Biochemist: The target is the putative HNH nuclease YajD from Brochothrix thermosphacta: MVMFMINRITIEHNKVVKEKTNEQKRSEYYKSYNKYRNETASEYVKFYKSQKWVNMRAFVMAQNNWICQHCLLNEHVVHADVVDHIVPSRVDWSKRLELTNLQSLCDSCHKVKTLEDKKKYGL

The starting design is a 93-residue minibinder: MIITLKEYKEIREKYVAKPMKEISKKFLKLIAKNGGKITKEIFKRIIDSIKEEGAKAYEETGDKKVAEVFYLLIKKYKFANDKILYNLLKQAA

Predicted starting complex, target first:
Amino acid sequence: MVMFMINRITIEHNKVVKEKTNEQKRSEYYKSYNKYRNETASEYVKFYKSQKWVNMRAFVMAQNNWICQHCLLNEHVVHADVVDHIVPSRVDWSKRLELTNLQSLCDSCHKVKTLEDKKKYGL
Amino acid sequence: MIITLKEYKEIREKYVAKPMKEISKKFLKLIAKNGGKITKEIFKRIIDSIKEEGAKAYEETGDKKVAEVFYLLIKKYKFANDKILYNLLKQAA
């Protein structure tokens, strides 16, 4: 990703930028990387504050009766605390509003699932 | 406290189903009279009605599991938006 972003920013090299020092190249690299990170983080923050997300969370909780779906697999009724992305939004942004990619979990099950996600996706 | 799925279903059938059907029919009529709009007052009255049924069921049984089932039910309605709330009432009626 970072390597690709640097190449994309440098793609304007058809507009001649000649005689750059190593210091200038390094500075351009870090400026483009920081811009990319800030824009991506802002998009995530904007999404989780969005009315679309708020409404989807409410729908999932109501559909699942505020019960943790992982506890329910063991036939236990435990209060859900979060709506979790089965495939994390960081891993696949396109699934962030897919109902089939959302589940209600209690904090304990969410912590376990988060650790499993880190292992599975290299997070 | 752990509530089994069997206990949860039994409590819902015995203490929740009939009162929620009656509450839902009442408030669907009121919402219709109000042009289909759920005002803050109507919303509060729905939630208060469910809370009262939970209190009655707990007083009758002394069973903390009954109280917990009503707590989950109250959250379902309390945190619903108007579209979800209307659909919940229709399903319960």

Structural biologist: None of these binders has been made or tested, so all structures and binding outcomes are computed.

Biochemist: Take I47V, in binder helix 2, where Ile47 has no steady contact with the target. Is this variant worse at binding than the starting design?

Structural biologist: No, it is predicted to be better, so it becomes the incumbent and Val47 carries forward. Valine makes no lasting target contact either, so the contacts don't explain the gain.

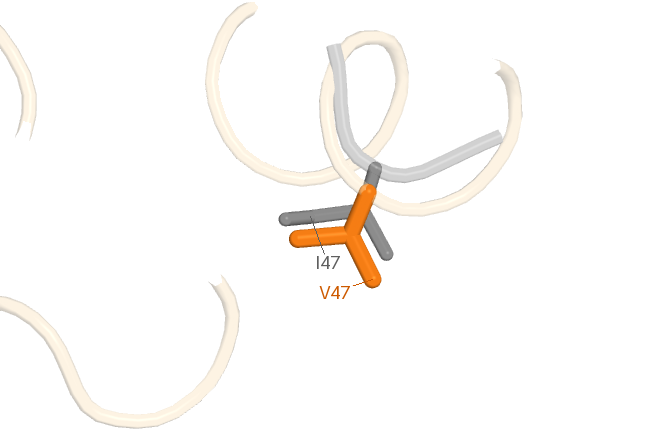
I47V, with the old side chain gray and the new one orange; target residues, blue in close-ups, are too distant to appear here. Only one of the repeated predictions is pictured each time, with dashes for its possible hydrogen bonds; the description keeps to bonds found in a majority of the models.

Biochemist: In binder helix 3, Glu68 grazes target His79, while Lys76 rests against target Ala62 and Asn65 and hydrogen-bonds to the latter. How does E68Q with K76I stack up against the incumbent?

Structural biologist: Far behind it in predicted binding. Gln68 has no steady contact, and Ile76 touches target Asn65 and Trp66 without a hydrogen bond. Binder Lys75 loses its backbone hydrogen bond to target Trp66, and binder Ile3 its packing against target Val77. The lost polar contacts may matter, though neither mutation is isolated.

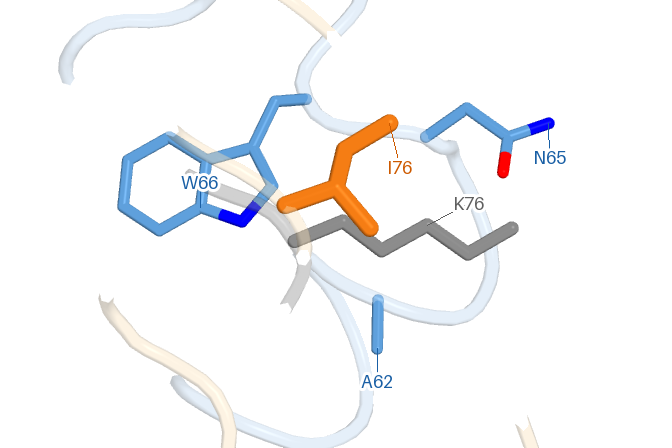
K76I beside target Ala62, Asn65 and Trp66.

Biochemist: How would K76I change engagement with the target if paired with N81E, where the binder's loop residue Asn81 just brushes target Asn55?

Structural biologist: It greatly weakens predicted engagement. Glu81 only skims target Asn55 and Ala58, and binder Ile84 comes off that alanine. The hydrogen bonds to target Asn65 and Trp66 vanish again, casting suspicion on the shared isoleucine, whose side chain cannot form one.

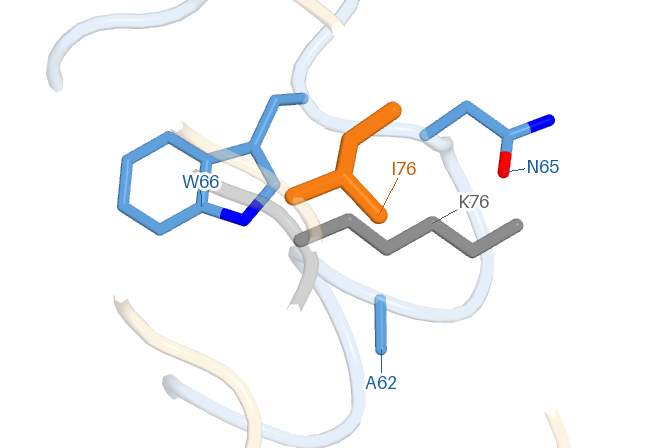
K76I, from the variant with N81E, near target Ala62, Asn65 and Trp66.

Biochemist: Binder Ile2, in the N-terminal loop, lies against target His76. Leu5, in helix 1, touches target Leu72 and Glu75 and shares a backbone hydrogen bond with the latter. Is I2N with L5E worse than the incumbent?

Structural biologist: Yes, it is predicted to bind far worse. Glu5 keeps the leucine's contacts, but Asn2 lets go of the target, and binder Ile3 stops packing against target Val77. Lost nonpolar contact could be responsible, as could a negative charge beside target Glu75.

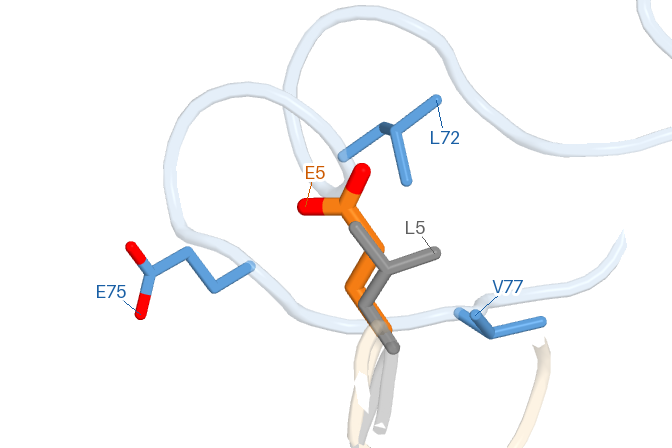
L5E with target Leu72, Glu75 and Val77.

Biochemist: Binder Lys75 leans on target Trp66 and hydrogen-bonds to it through the backbone. Ile84, in binder helix 4, covers target Ala58 and Phe59. How does K75E with I84A compare?

Structural biologist: It falls far behind in the predictions. Glu75 still touches target Trp66 and hydrogen-bonds to target His79, but the backbone bond is gone. Ala84 has no steady contact, probably because it is too short. Either change could be costly.

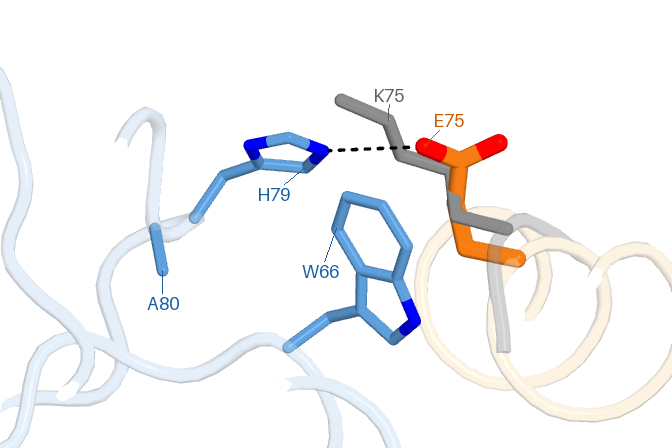
K75E with target Trp66, His79 and Ala80.

Biochemist: How would I2R alone, replacing the isoleucine against target His76, change engagement?

Structural biologist: It weakens modelled engagement. Arg2 lies against target Val78 instead, and binder Ile3 loses its packing on target Val77. A compact side chain at position 2 seems to seat this loop better than a long, charged one.

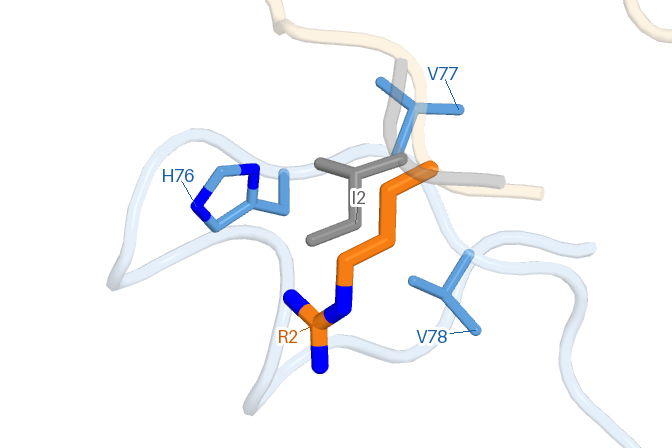
I2R alongside target His76, Val77 and Val78.

Biochemist: I2T with L5F again changes the binder residues touching target His76, Leu72 and Glu75. Is that variant worse than the incumbent?

Structural biologist: Yes, predicted binding is far worse. Yet Thr2 keeps target His76, and Phe5 retains the leucine's contacts while adding target Val77. The contacts don't explain the loss, and touching more of the target evidently guarantees nothing.

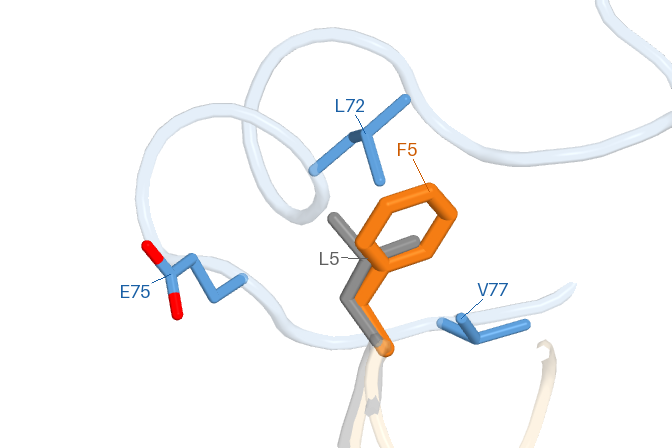
L5F among target Leu72, Glu75 and Val77.

Biochemist: Binder Phe79, in helix 3, sits against target Trp66, and binder Lys76 meets target Ala62 and Asn65. Where does K76R with F79A stand against the incumbent?

Structural biologist: Far behind it, by prediction. Arg76 hydrogen-bonds to target Asn65 and the backbone of Ala62, and touches target Asn65 and Trp66. Binder Ile84 gains target Ala62, while binder Ile3 loses its packing on target Val77. Ala79 still reaches the tryptophan, but a methyl group offers much less surface than a ring, which may outweigh the arginine's bonds.

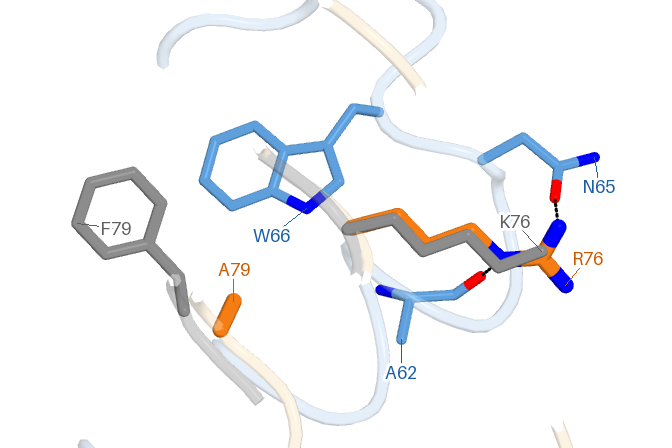
K76R and F79A with target Ala62, Asn65 and Trp66.

Biochemist: The binder's loop residue Ile3 packs against target Val77, and their backbones share a hydrogen bond. What would I3H do to engagement?

Structural biologist: It is expected to weaken it severely. No reliable bound arrangement emerges, so I can't describe new contacts. Presumably the more polar histidine is a poor substitute for a branched hydrocarbon beside that valine.

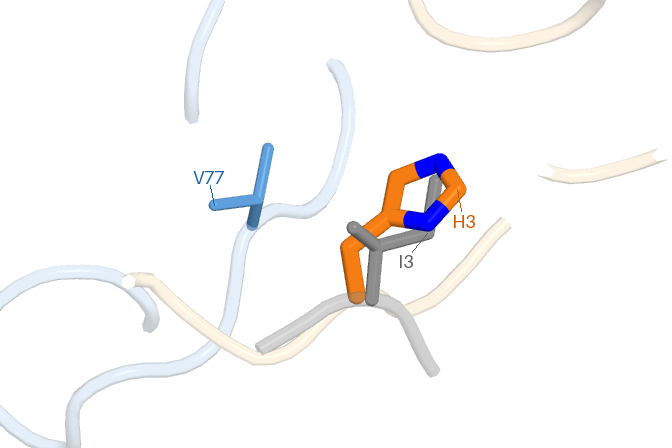
I3H next to target Val77.

Biochemist: L5T replaces the binder leucine against target Leu72 and Glu75, and F79Y alters the ring against target Trp66. Is this pair worse than the incumbent?

Structural biologist: No, predicted binding is about equivalent, and the incumbent stays. Thr5 loses target Leu72 but keeps both packing and backbone bonding with target Glu75, while Tyr79 stays on target Trp66. Both mutations may be tolerated, or their effects may cancel.

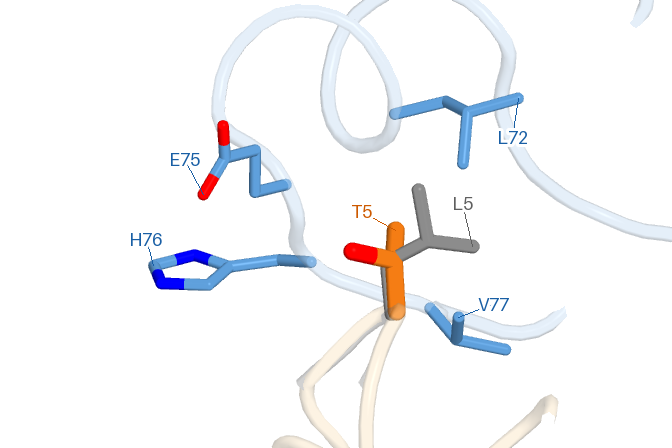
L5T with target Leu72, Glu75, His76 and Val77.

Biochemist: The binder's own Leu72, in helix 3, contacts target Trp66 and His79. How does L72F stack up when combined with K76M, which replaces the lysine bonded to target Asn65?

Structural biologist: Far behind the incumbent in predicted binding, with no trustworthy placement on the target. The larger ring might crowd the interface, and methionine lacks lysine's hydrogen-bonding tip, but this pair cannot separate those possibilities.

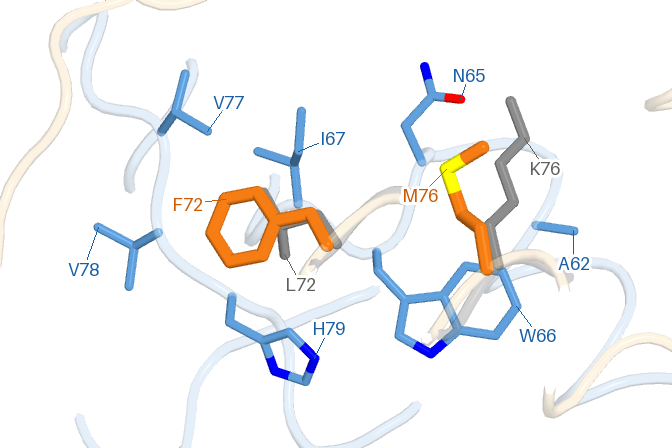
L72F and K76M amid target residues including Ala62, Asn65, Trp66 and His79.

Biochemist: Thr4, in the binder's N-terminal loop, only grazes target Glu75 and Val77. How would T4S change engagement?

Structural biologist: It leaves predicted engagement essentially unchanged and isn't kept. Ser4 makes the same glancing contacts, although binder Ile3 no longer packs against target Val77. Threonine's methyl group appears dispensable, and losing that neighbouring contact is not always costly.

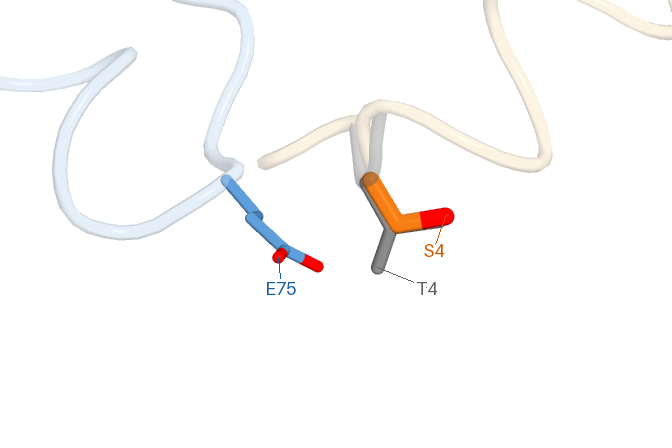
T4S near target Glu75.

Biochemist: Tyr8, in binder helix 1, rests on target Ile67 and Val77, and binder Lys75 holds target Trp66. Is Y8L with K75F worse than the incumbent?

Structural biologist: Yes, far worse in the predictions, and the complex is too uncertain for reading contacts. Leucine may underfill the tyrosine's hydrophobic site, or a rigid ring may fit badly where the flexible lysine lies.

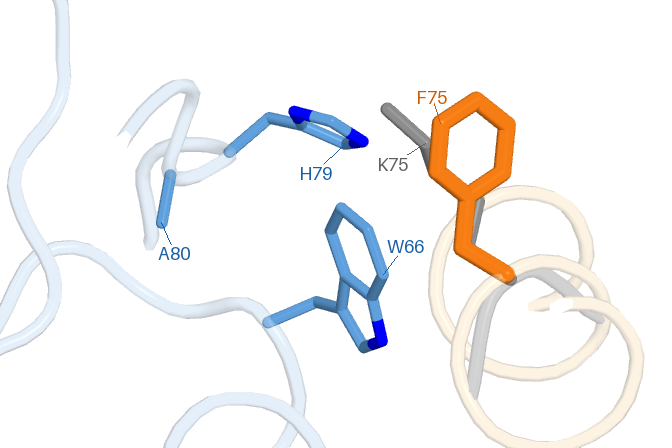
K75F with target Trp66, His79 and Ala80.

Biochemist: E68K with K76E reverses the binder's charges at the glutamate skimming target His79 and the lysine against target Ala62 and Asn65. How does that compare?

Structural biologist: It is predicted to fall behind the incumbent. Lys68 makes no steady contact. Glu76 hydrogen-bonds to target Asn65 and touches it and Trp66. Binder Lys75 loses its backbone bond to that tryptophan, and binder Ile84 trades target Phe59 for Ala62. As with arginine at 76, keeping the asparagine bond apparently isn't enough when surrounding contacts change.

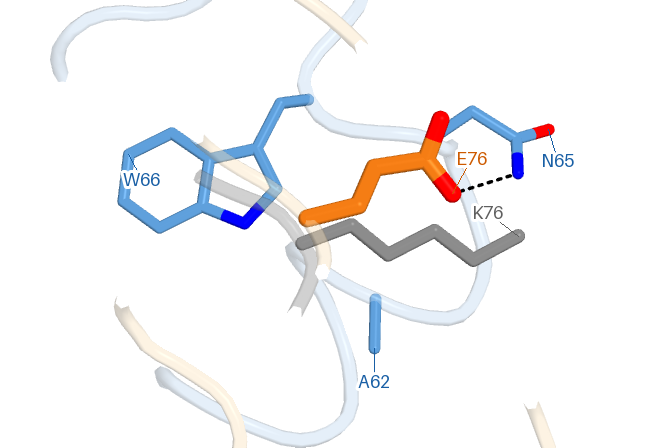
K76E beside target Ala62, Asn65 and Trp66.

Biochemist: How would T4S and K76M together affect engagement, replacing the binder threonine near target Glu75 and the lysine bonded to target Asn65?

Structural biologist: They sharply weaken computed engagement, leaving no dependable bound structure. Since T4S alone is about neutral, K76M is the likely cause. Methionine has a similar reach to lysine, which suggests that the amino group matters.

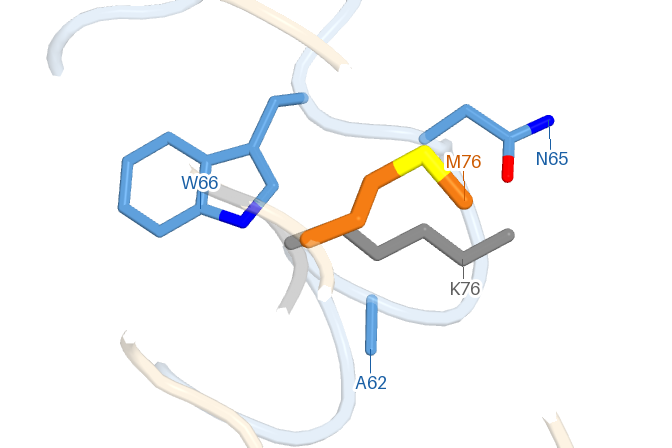
K76M with target Ala62, Asn65 and Trp66.

Biochemist: K75Y changes the binder lysine on target Trp66, and N81H the asparagine brushing target Asn55. Is this variant worse than the incumbent?

Structural biologist: Yes, it is expected to bind far worse. Tyr75 keeps the backbone bond and lies against target Trp66 and His79, while His81 touches and hydrogen-bonds to target Asn55. These reasonable-looking contacts don't account for the drop.

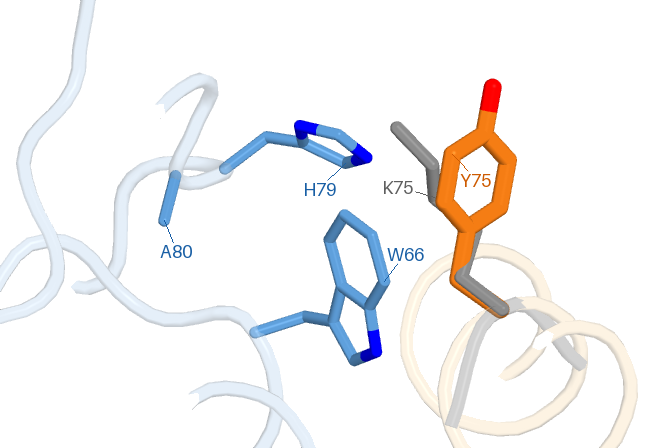
K75Y beside target Trp66, His79 and Ala80.

Biochemist: Binder Glu68 hardly reaches target His79, and binder Phe79 rests on target Trp66. How does E68F with F79Y stack up?

Structural biologist: Ahead of the incumbent in predicted binding, so both mutations are kept. Phe68 settles against target Val77 and His79, and Tyr79 stays on target Trp66. Binder Ile2 also gains target Val78, and binder Leu5 gains target Val77. A ring plausibly suits the surface around that valine better than a carboxylate does, but neither mutation appears alone, so the credit belongs to the pair.

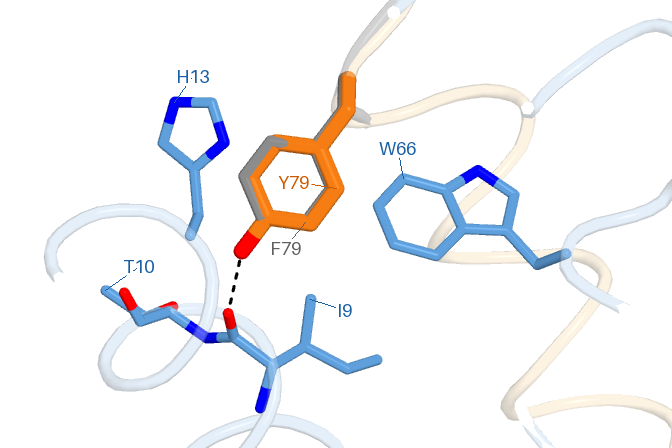
F79Y, with the old binder laid onto the new pose, near target Ile9, Thr10, His13 and Trp66.

Biochemist: Which design is best overall?

Structural biologist: The one carrying I47V, E68F and F79Y, which has a confidently modelled interface and is predicted to bind far better than the start: MIITLKEYKEIREKYVAKPMKEISKKFLKLIAKNGGKITKEIFKRIVDSIKEEGAKAYEETGDKKVAFVFYLLIKKYKYANDKILYNLLKQAA

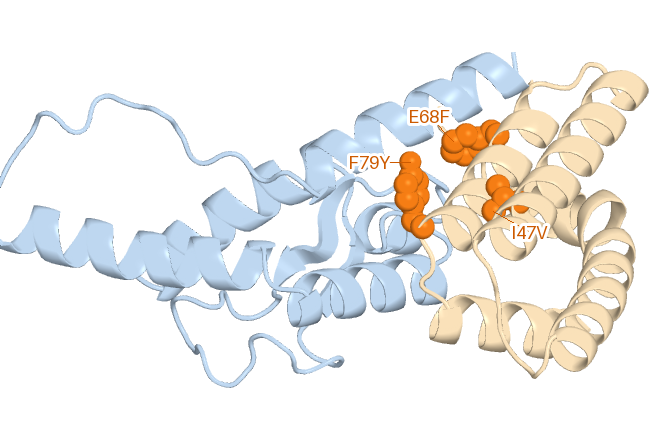
The whole final complex, with the target pale blue, the binder pale orange and side chains that differ from the start as orange spheres.

Biochemist: What does this target want from a binder?

Structural biologist: The predictions favor nonpolar cover around the target loop from Glu75 to His79. Binder Ile2, Ile3, Leu5 and Tyr8 supply it, with backbone hydrogen bonds from positions 3 and 5, joined by the rings of Phe68 and Tyr71. Around target Trp66, they favor binder Leu72, Lys75 and an aromatic residue at 79. Binder Lys76 provides a polar partner for target Asn65, and the hydrophobic binder Ile84 covers target Ala58 and Phe59. Away from the interface, valine is preferred to isoleucine at binder position 47.

They disfavor arginine at binder position 2, histidine at 3 and methionine at 76. Every variant replacing Lys75 or Lys76 falls behind, as do those shrinking Tyr8, Phe79 or Ile84, although all carry a second mutation, so those warnings are less certain for any single position.